# Substitutions in a minibinder against a VapC family toxin

The binder covers a largely helical surface of a type II toxin-antitoxin system VapC family toxin from Paludisphaera, where hydrophobic side chains lie among charged and polar ones.

Target sequence: MSEFLIDTSILTRLADSAQTLHEATARCVDKLLVDGRELCIVPQCLYEFWVVSTRPTSVNGLGRTPIQAIADVRVFKAAFTLLDDPPSLYSTWESLVLSKPVLGRKAHDARLVAAMMVHGLGKVLTLNPQDFQGYLGIHALTPGEVAAT

Starting binder, 92 residues: MSEEEKREFRIAMYRLLIDYVRSKEEGRELEEELLEAFRGDPEEFLEALDDVFERLEKRIDRFEPMDPEERARILLKLVMFAIFRRRAERRR

Predicted structure:
């Protein structure tokens, strides 16, 4: 059964071994996998990962070639469960952005929440829990919070 | 665990992985990924597998009661993640 959504911040930190939170993030994911927890991704996570991965390091990207980026994507698809976008995703997102309301870049966060709702996911592992504030039924956890359990 | 108990556990996990990969259509897709990883760097693959066994040995009380198919699926995911992690850390 699907349990945790892994957001893009986690994927990029896993791929960025020089970053101080890399080790803690990797240990957290390892712990959840060993405990038998189902870790899920959605296409938005992979799309956003690709953007960050192939962006130059001079502008806060990972500077990866397409060959390197697809190798990472393939591992993410093998290690995590990819949940495809169903037809109802758009209408769910539309309802969310009209009801809060949601403005600007936060619409991308709302899309991720819509994906969680249509798949019945209540937990997201993220480095940016503030991005999920105010969404009913969503529990955002950092690697540090998971490690404390 | 004694060293003998650890060896027996590793053999059981290896057999579980092989049986799962051979028996499932999804396992065939993962088999192709595992084979590609092994052919790319066999030493890296075997070192990653050792890492996975060491982690599972420390958590055997949580892992061993699971359904065999679930254990095999987790094992495959752990191996792929371990390969990824080792590659990412070599980039430092």
């Amino acid at each position: 059964m699907s349990e945790f959504l892994i957001d893009t911040s986690i994927l990029t930190r896993l791929a960025d071994s020089a970053q101080t939170l890399h080790e803690a993030t990797a240990r957290c994911v390892d712990k959840l996998l060993v405990d038998g927890r189902e870790l899920c991704i959605v296409p938005q996570c992979l799309y956003e990962f690709w953007v960050v991965s192939t962006r130059p390091t001079s502008v806060n990207g990972l500077g990866r070639t397409p060959i390197q980026a697809i190798a990472d994507v393939r591992v993410f698809k093998a290690a995590f469960t990819l949940l495809d976008d169903p037809p109802s995703l758009y209408s769910t997102w539309e309802s969310l952005v009209l009801s809060k309301p949601v403005l600007g870049r936060k619409a991308h966060d709302a899309r991720l929440v819509a994906a969680m709702m249509v798949h019945g996911l209540g937990k997201v592992l993220t480095l940016n829990p503030q991005d999920f504030q105010g969404y009913l039924g969503i529990h955002a956890l950092t690697p540090g919070e998971v490690a404390a359990t | 665990m004694s060293e003998e108990e650890k060896r027996e556990f590793r053999i059981a996990m290896y057999r579980l992985l092989i049986d799962y990969v051979r028996s499932k259509e999804e396992g065939r897709e993962l088999e192709e990924e595992l084979l590609e990883a092994f052919r790319g760097d066999p030493e890296e693959f075997l070192e990653a597998l050792d890492d996975v066994f060491e982690r599972l040995e420390k958590r055997i009380d949580r892992f061993e009661p699971m359904d065999p198919e679930e254990r095999a699926r987790i094992l495959l995911k752990l191996v792929m993640f371990a390969i990824f992690r080792r590659r990412a850390e070599r980039r430092r």

At the start, the binder's fourth helix lays Leu78, Phe81 and Phe84 across this surface, while its third helix meets target Asp30 and Val34. All structures and changes in binding described here come from computation, not laboratory measurement. Each candidate is made from, and compared with, the working design, the best one so far.

## Arginine 55 to tyrosine, leucine 56 to tyrosine, alanine 88 to threonine

This candidate is predicted to preserve affinity. Binder Tyr55 replaces a salt bridge to target Asp30 with a hydrogen bond, while Tyr56 loses contact with target Val34. Binder Thr88 keeps the backbone hydrogen bond to target Ser17 and adds packing on Ala15. Gains and losses may cancel, and the working design stays.

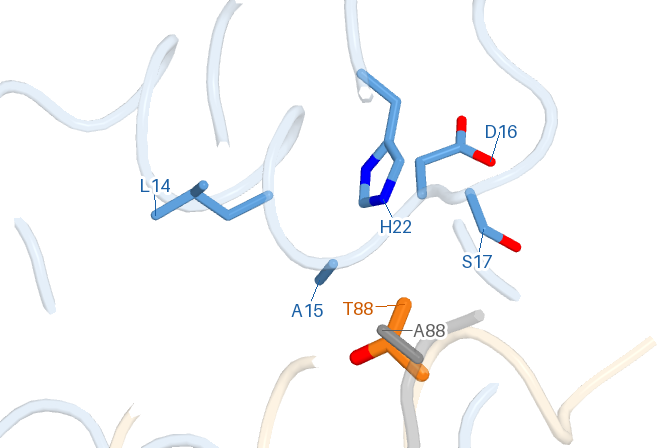
Alanine 88 to threonine near target Ala15 and Ser17, with the old side chain gray, the new one orange and target residues blue. Only one of the repeated predictions is pictured each time, with dashes for its possible hydrogen bonds; the text goes by what most predictions agree on, which may be fewer bonds.

## Arginine 55 to lysine, lysine 77 to tryptophan, arginine 85 to isoleucine

The modelled interaction suffers greatly, with no reliable placement of the binder. Its Lys77 had hydrogen-bonded to target Thr81, and its Arg85 had paired with target Glu23. Isoleucine cannot form that salt bridge, and tryptophan may crowd its site. The candidate is dropped.

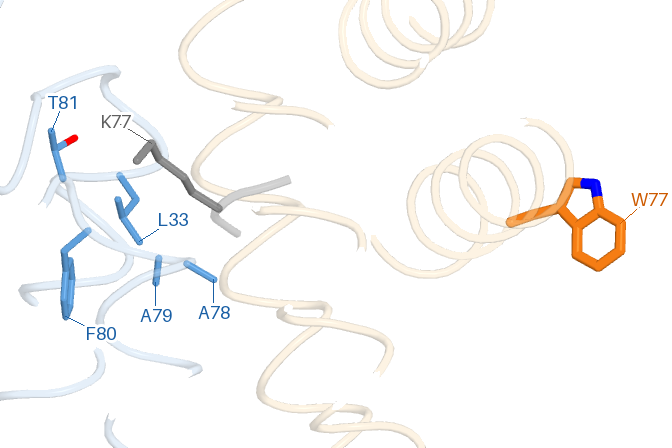
Lysine 77 to tryptophan, overlaid on the earlier pose near target Ala79 and Thr81.

## Leucine 56 to alanine, leucine 78 to valine, arginine 91 to serine

These substitutions leave predicted binding about the same and are not kept. Binder Val78 still packs on target Leu33 and Val34, while Ala56 loses Val34. Binder Ser91 gives up a salt bridge to target Asp72 but also escapes the like charge of target Arg64, perhaps an even trade.

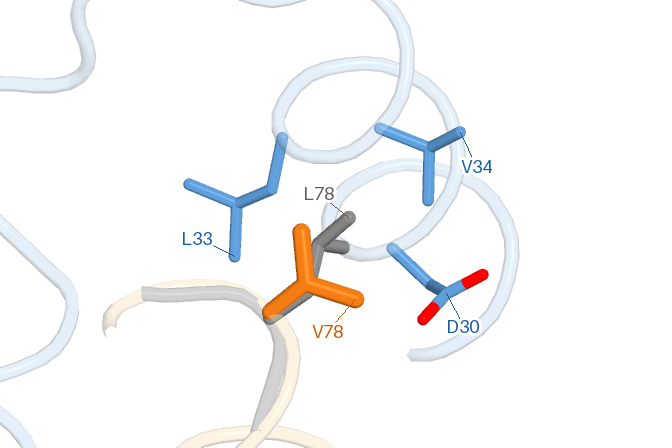
Leucine 78 to valine beside target Leu33 and Val34.

## Leucine 78 to tyrosine, methionine 80 to glutamine, phenylalanine 84 to leucine

This variant is predicted to lower affinity sharply and is discarded, its position on the target uncertain. Binder Leu78 had covered target Leu33 and Val34, Met80 had covered Ala78, and Phe84 a patch including Leu14, Val75 and Phe76. Added polarity and a missing ring probably fit these nonpolar surfaces poorly.

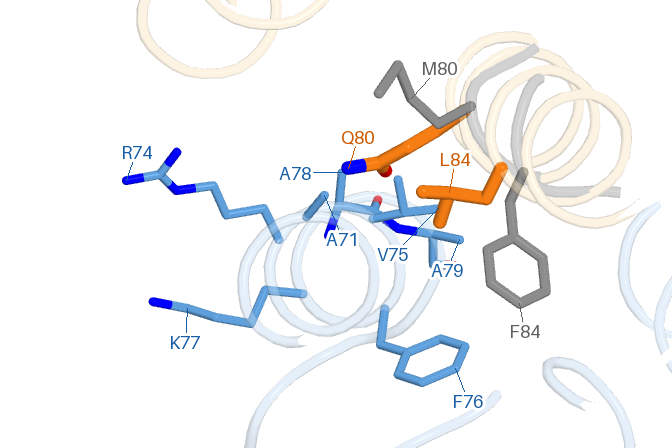
Phenylalanine 84 to leucine and methionine 80 to glutamine, overlaid on the earlier pose near target Val75, Phe76 and Ala78.

## Phenylalanine 63 to glutamine, arginine 85 to glycine, glutamate 89 to glycine

The computed interaction weakens severely, leaving no dependable pose. Binder Phe63 had only grazed target Val34, but removing Arg85 takes away a salt bridge to target Glu23 and packing on Ala26. The glycines may also loosen the fourth helix. The working design stands.

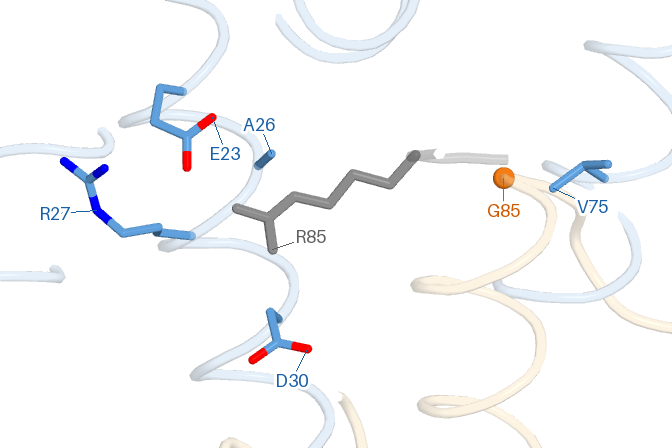
Arginine 85 to glycine, overlaid on the earlier pose near target Glu23 and Ala26.

## Arginine 55 to histidine, leucine 56 to glutamate, arginine 92 to isoleucine

Here the substitutions reduce predicted binding and are set aside. Binder positions 55 and 56 lose target Asp30 and Val34. At the binder's tip, Ile92 still packs on target Ser17 but lacks arginine's hydrogen bond to that backbone and its salt bridge to Glu23. These losses plausibly add up.

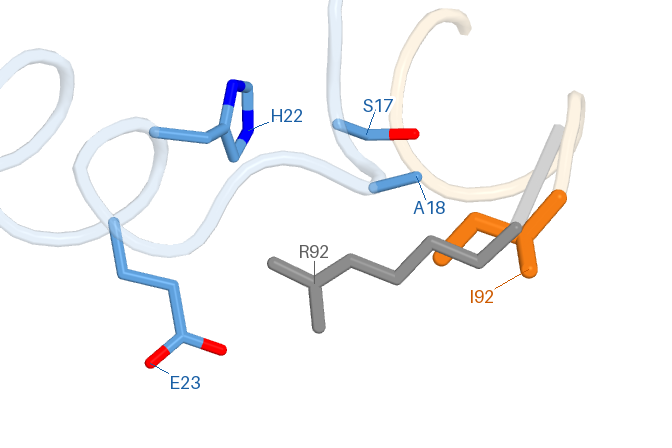
Arginine 92 to isoleucine near target Ser17 and Glu23.

## Lysine 77 to leucine, arginine 85 to lysine, glutamate 89 to histidine

This candidate is predicted to be strongly affinity-lowering and cannot be positioned with confidence, so it is dropped. Binder Leu77 cannot make lysine's hydrogen bond to target Thr81. Binder Lys85 keeps its charge and His89 removes a repulsion with target Glu23, yet these do not rescue the combination.

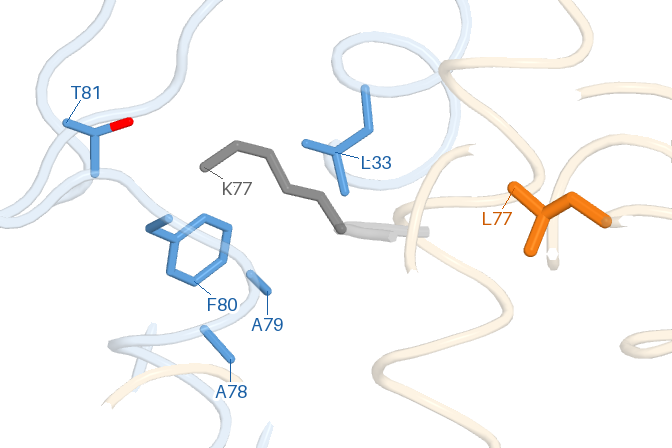
Lysine 77 to leucine, overlaid on the earlier pose near target Ala79 and Thr81.

## Phenylalanine 38 to tyrosine, arginine 62 to histidine, leucine 76 to tyrosine

The modelled interaction benefits, and this candidate becomes the working design. Where arginine only brushed target Asp35, binder His62 packs against it and hydrogen-bonds to its backbone. Binder Tyr76 newly reaches target Ala78, while Tyr38 has no lasting target contact. A broader footprint is the likely explanation.

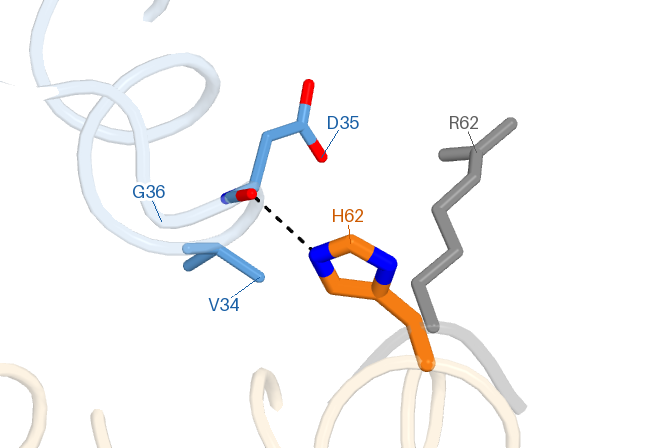
Arginine 62 to histidine beside target Asp35.

## Lysine 77 to arginine, arginine 87 to threonine, arginine 92 to phenylalanine

Together these reduce predicted binding and are not adopted. Binder Arg77 keeps lysine's contacts and adds a salt bridge to target Glu38, while Thr87 loses only glancing contacts. Binder Phe92 abandons target Ser17 to pack on Ala18 and Arg64. Losing the hydrogen bond to Ser17 may outweigh the gains.

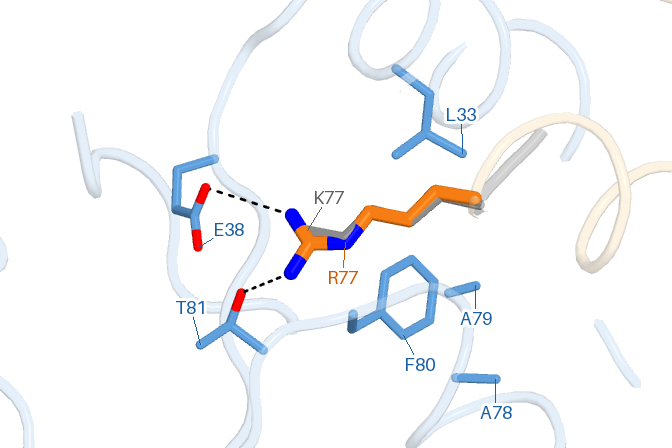
Lysine 77 to arginine near target Glu38, Ala79 and Thr81.

## Glutamate 33 to aspartate, isoleucine 74 to valine, phenylalanine 81 to histidine

This variant is predicted to lose much affinity and is discarded. Binder His81 hydrogen-bonds to target Asp30 but loses phenylalanine's packing on Leu14 and Leu33, and binder Val74 only skims target Gly36. Binder Asp33 gains a salt bridge to target Arg74, yet new polar contacts seem unable to replace the lost hydrophobic packing.

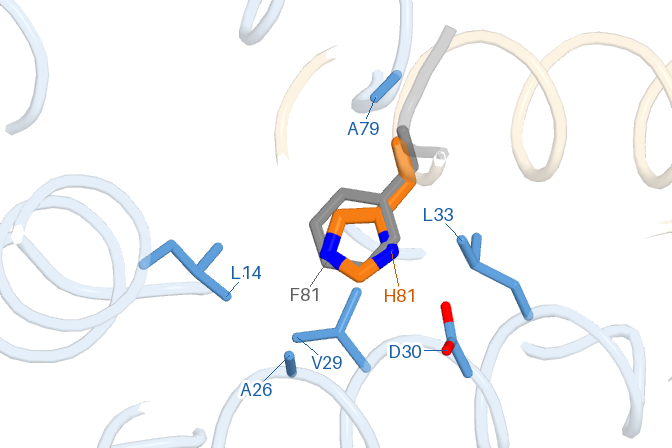
Phenylalanine 81 to histidine among target Leu14, Val29, Asp30 and Leu33.

## Isoleucine 74 to asparagine, alanine 88 to asparagine, glutamate 89 to leucine

The computed interaction is essentially unaffected, so the working design stays. Binder Asn74 trades packing on target Gly36 for a hydrogen bond to the backbone of Leu33. Binder Asn88 retains the backbone bond to target Ser17, and Leu89 removes the like charge near target Glu23. These positions appear fairly tolerant.

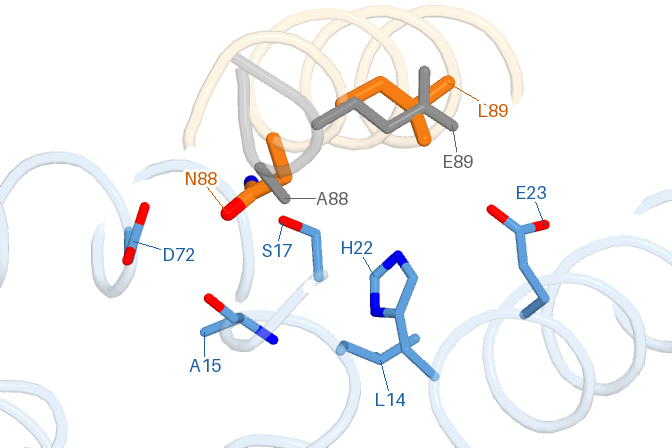
Alanine 88 to asparagine and glutamate 89 to leucine near target Ser17 and Glu23.

## Arginine 59 to isoleucine, methionine 66 to lysine, leucine 78 to glutamine

These changes greatly reduce predicted binding, yield no trustworthy pose and are dropped. Binder Ile59 cannot keep arginine's salt bridge to target Asp35, and Gln78 puts a polar amide where leucine covered target Leu33 and Val34. Either could be costly, whereas binder Met66 had only marginal contact.

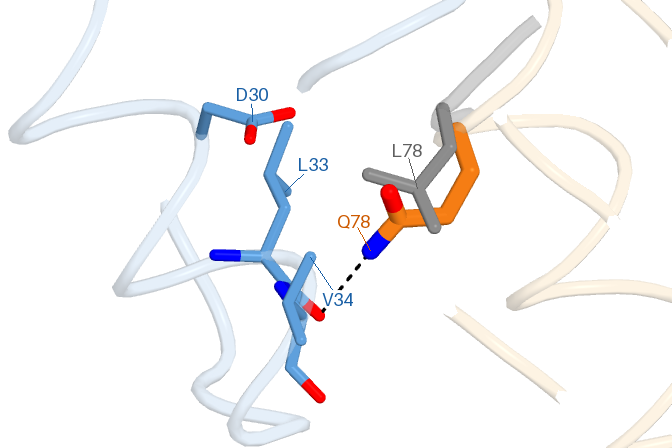
Leucine 78 to glutamine, overlaid on the earlier pose near target Leu33 and Val34.

## Glutamate 25 to proline, alanine 88 to lysine, arginine 91 to glutamate

This candidate is predicted to enhance affinity and becomes the working design. Binder Lys88 keeps the backbone bond to target Ser17, packs on Ala15 and takes over the salt bridge to Asp72 from binder Arg91. Although Lys88 sits near target Arg64, binder Glu91 now offers that arginine an opposite charge, which may help. Binder Pro25 makes no steady contact.

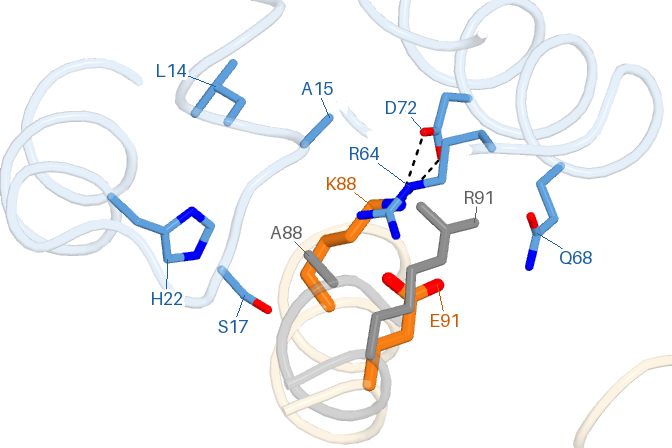
Alanine 88 to lysine and arginine 91 to glutamate near target Ser17, Arg64 and Asp72.

## Alanine 37 to leucine, arginine 55 to serine, glutamate 70 to arginine

The modelled interaction benefits, and all three substitutions are carried forward. Binder Ser55 gives up the salt bridge to target Asp30, which binder Arg85 picks up. Binder Arg70 turns a faint contact with target Gly36 into a hydrogen bond to its backbone, and Leu37 stays off the interface. The new contacts may outweigh the losses, which include salt bridges from binder Glu33 and Glu36 to target Arg74.

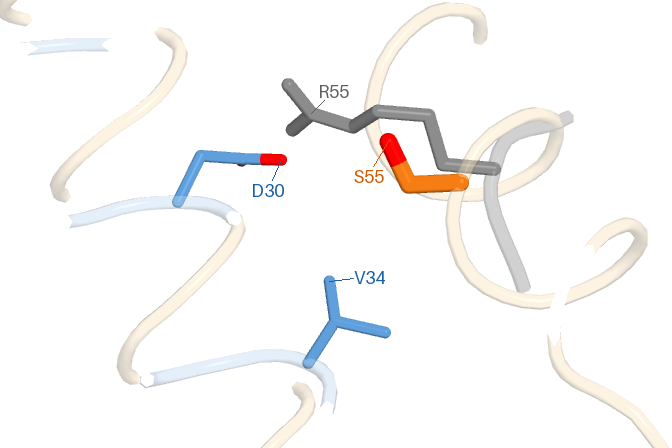
Arginine 55 to serine near target Asp30 and Val34.

## Tyrosine 14 to arginine, leucine 34 to valine, leucine 78 to isoleucine

In this binder, the combination sharply reduces predicted binding and is not kept. Binder Ile78 still packs on target Leu33 and Val34, and binder positions 14 and 34 have no steady target contact before or after. Binder Arg92 loses its hydrogen bond to target Ser17, but the contacts hardly explain so large a drop.

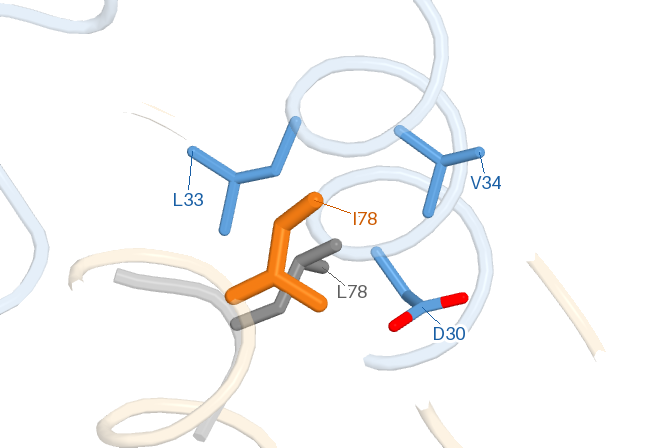
Leucine 78 to isoleucine beside target Leu33 and Val34.

## What this target wants from a binder

The best design adds Pro25, Leu37, Tyr38, Ser55, His62, Arg70, Tyr76, Lys88 and Glu91 to the starting binder. It has a confidently modelled interface and is predicted to bind far better.

Final sequence: MSEEEKREFRIAMYRLLIDYVRSKPEGRELEEELLELYRGDPEEFLEALDDVFESLEKRIDHFEPMDPERRARILYKLVMFAIFRRRKERER

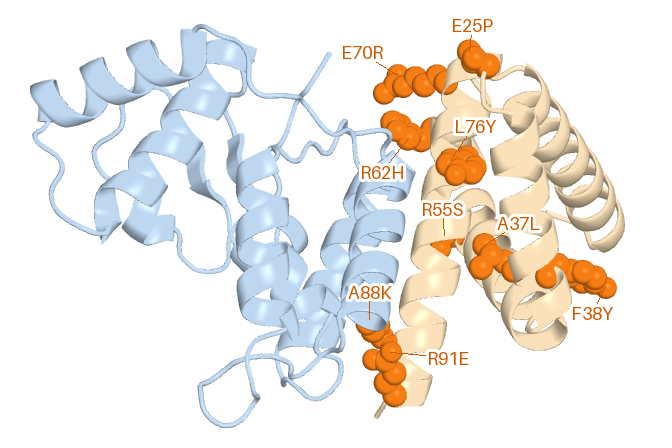
The final complex, with the target pale blue, the binder pale orange and side chains that differ from the start as orange spheres.

Because substitutions come in groups, individual roles remain inferences. The predictions favor a hydrophobic center on the binder's fourth helix: Leu78 on target Leu33 and Val34, Met80 on Ala78, Phe81 between Leu14 and Leu33, and Phe84 on Val75 and Phe76.

Around it, they favor matched charges: binder Arg85 with target Glu23 and Asp30, Arg59 with Asp35, Lys88 with Asp72, and Glu91 with Arg64. They also favor hydrogen bonds from binder Lys77 to target Thr81, and from binder His62, Arg70 and Arg92 to the target backbone at Asp35, Gly36 and Ser17, respectively. Binder Tyr76 extends the packing on target Ala78.

Binder positions 55, 56 and 88 appear more forgiving. The predictions argue against polar side chains in the hydrophobic center and against replacing binder Lys77, Arg85 or Arg92.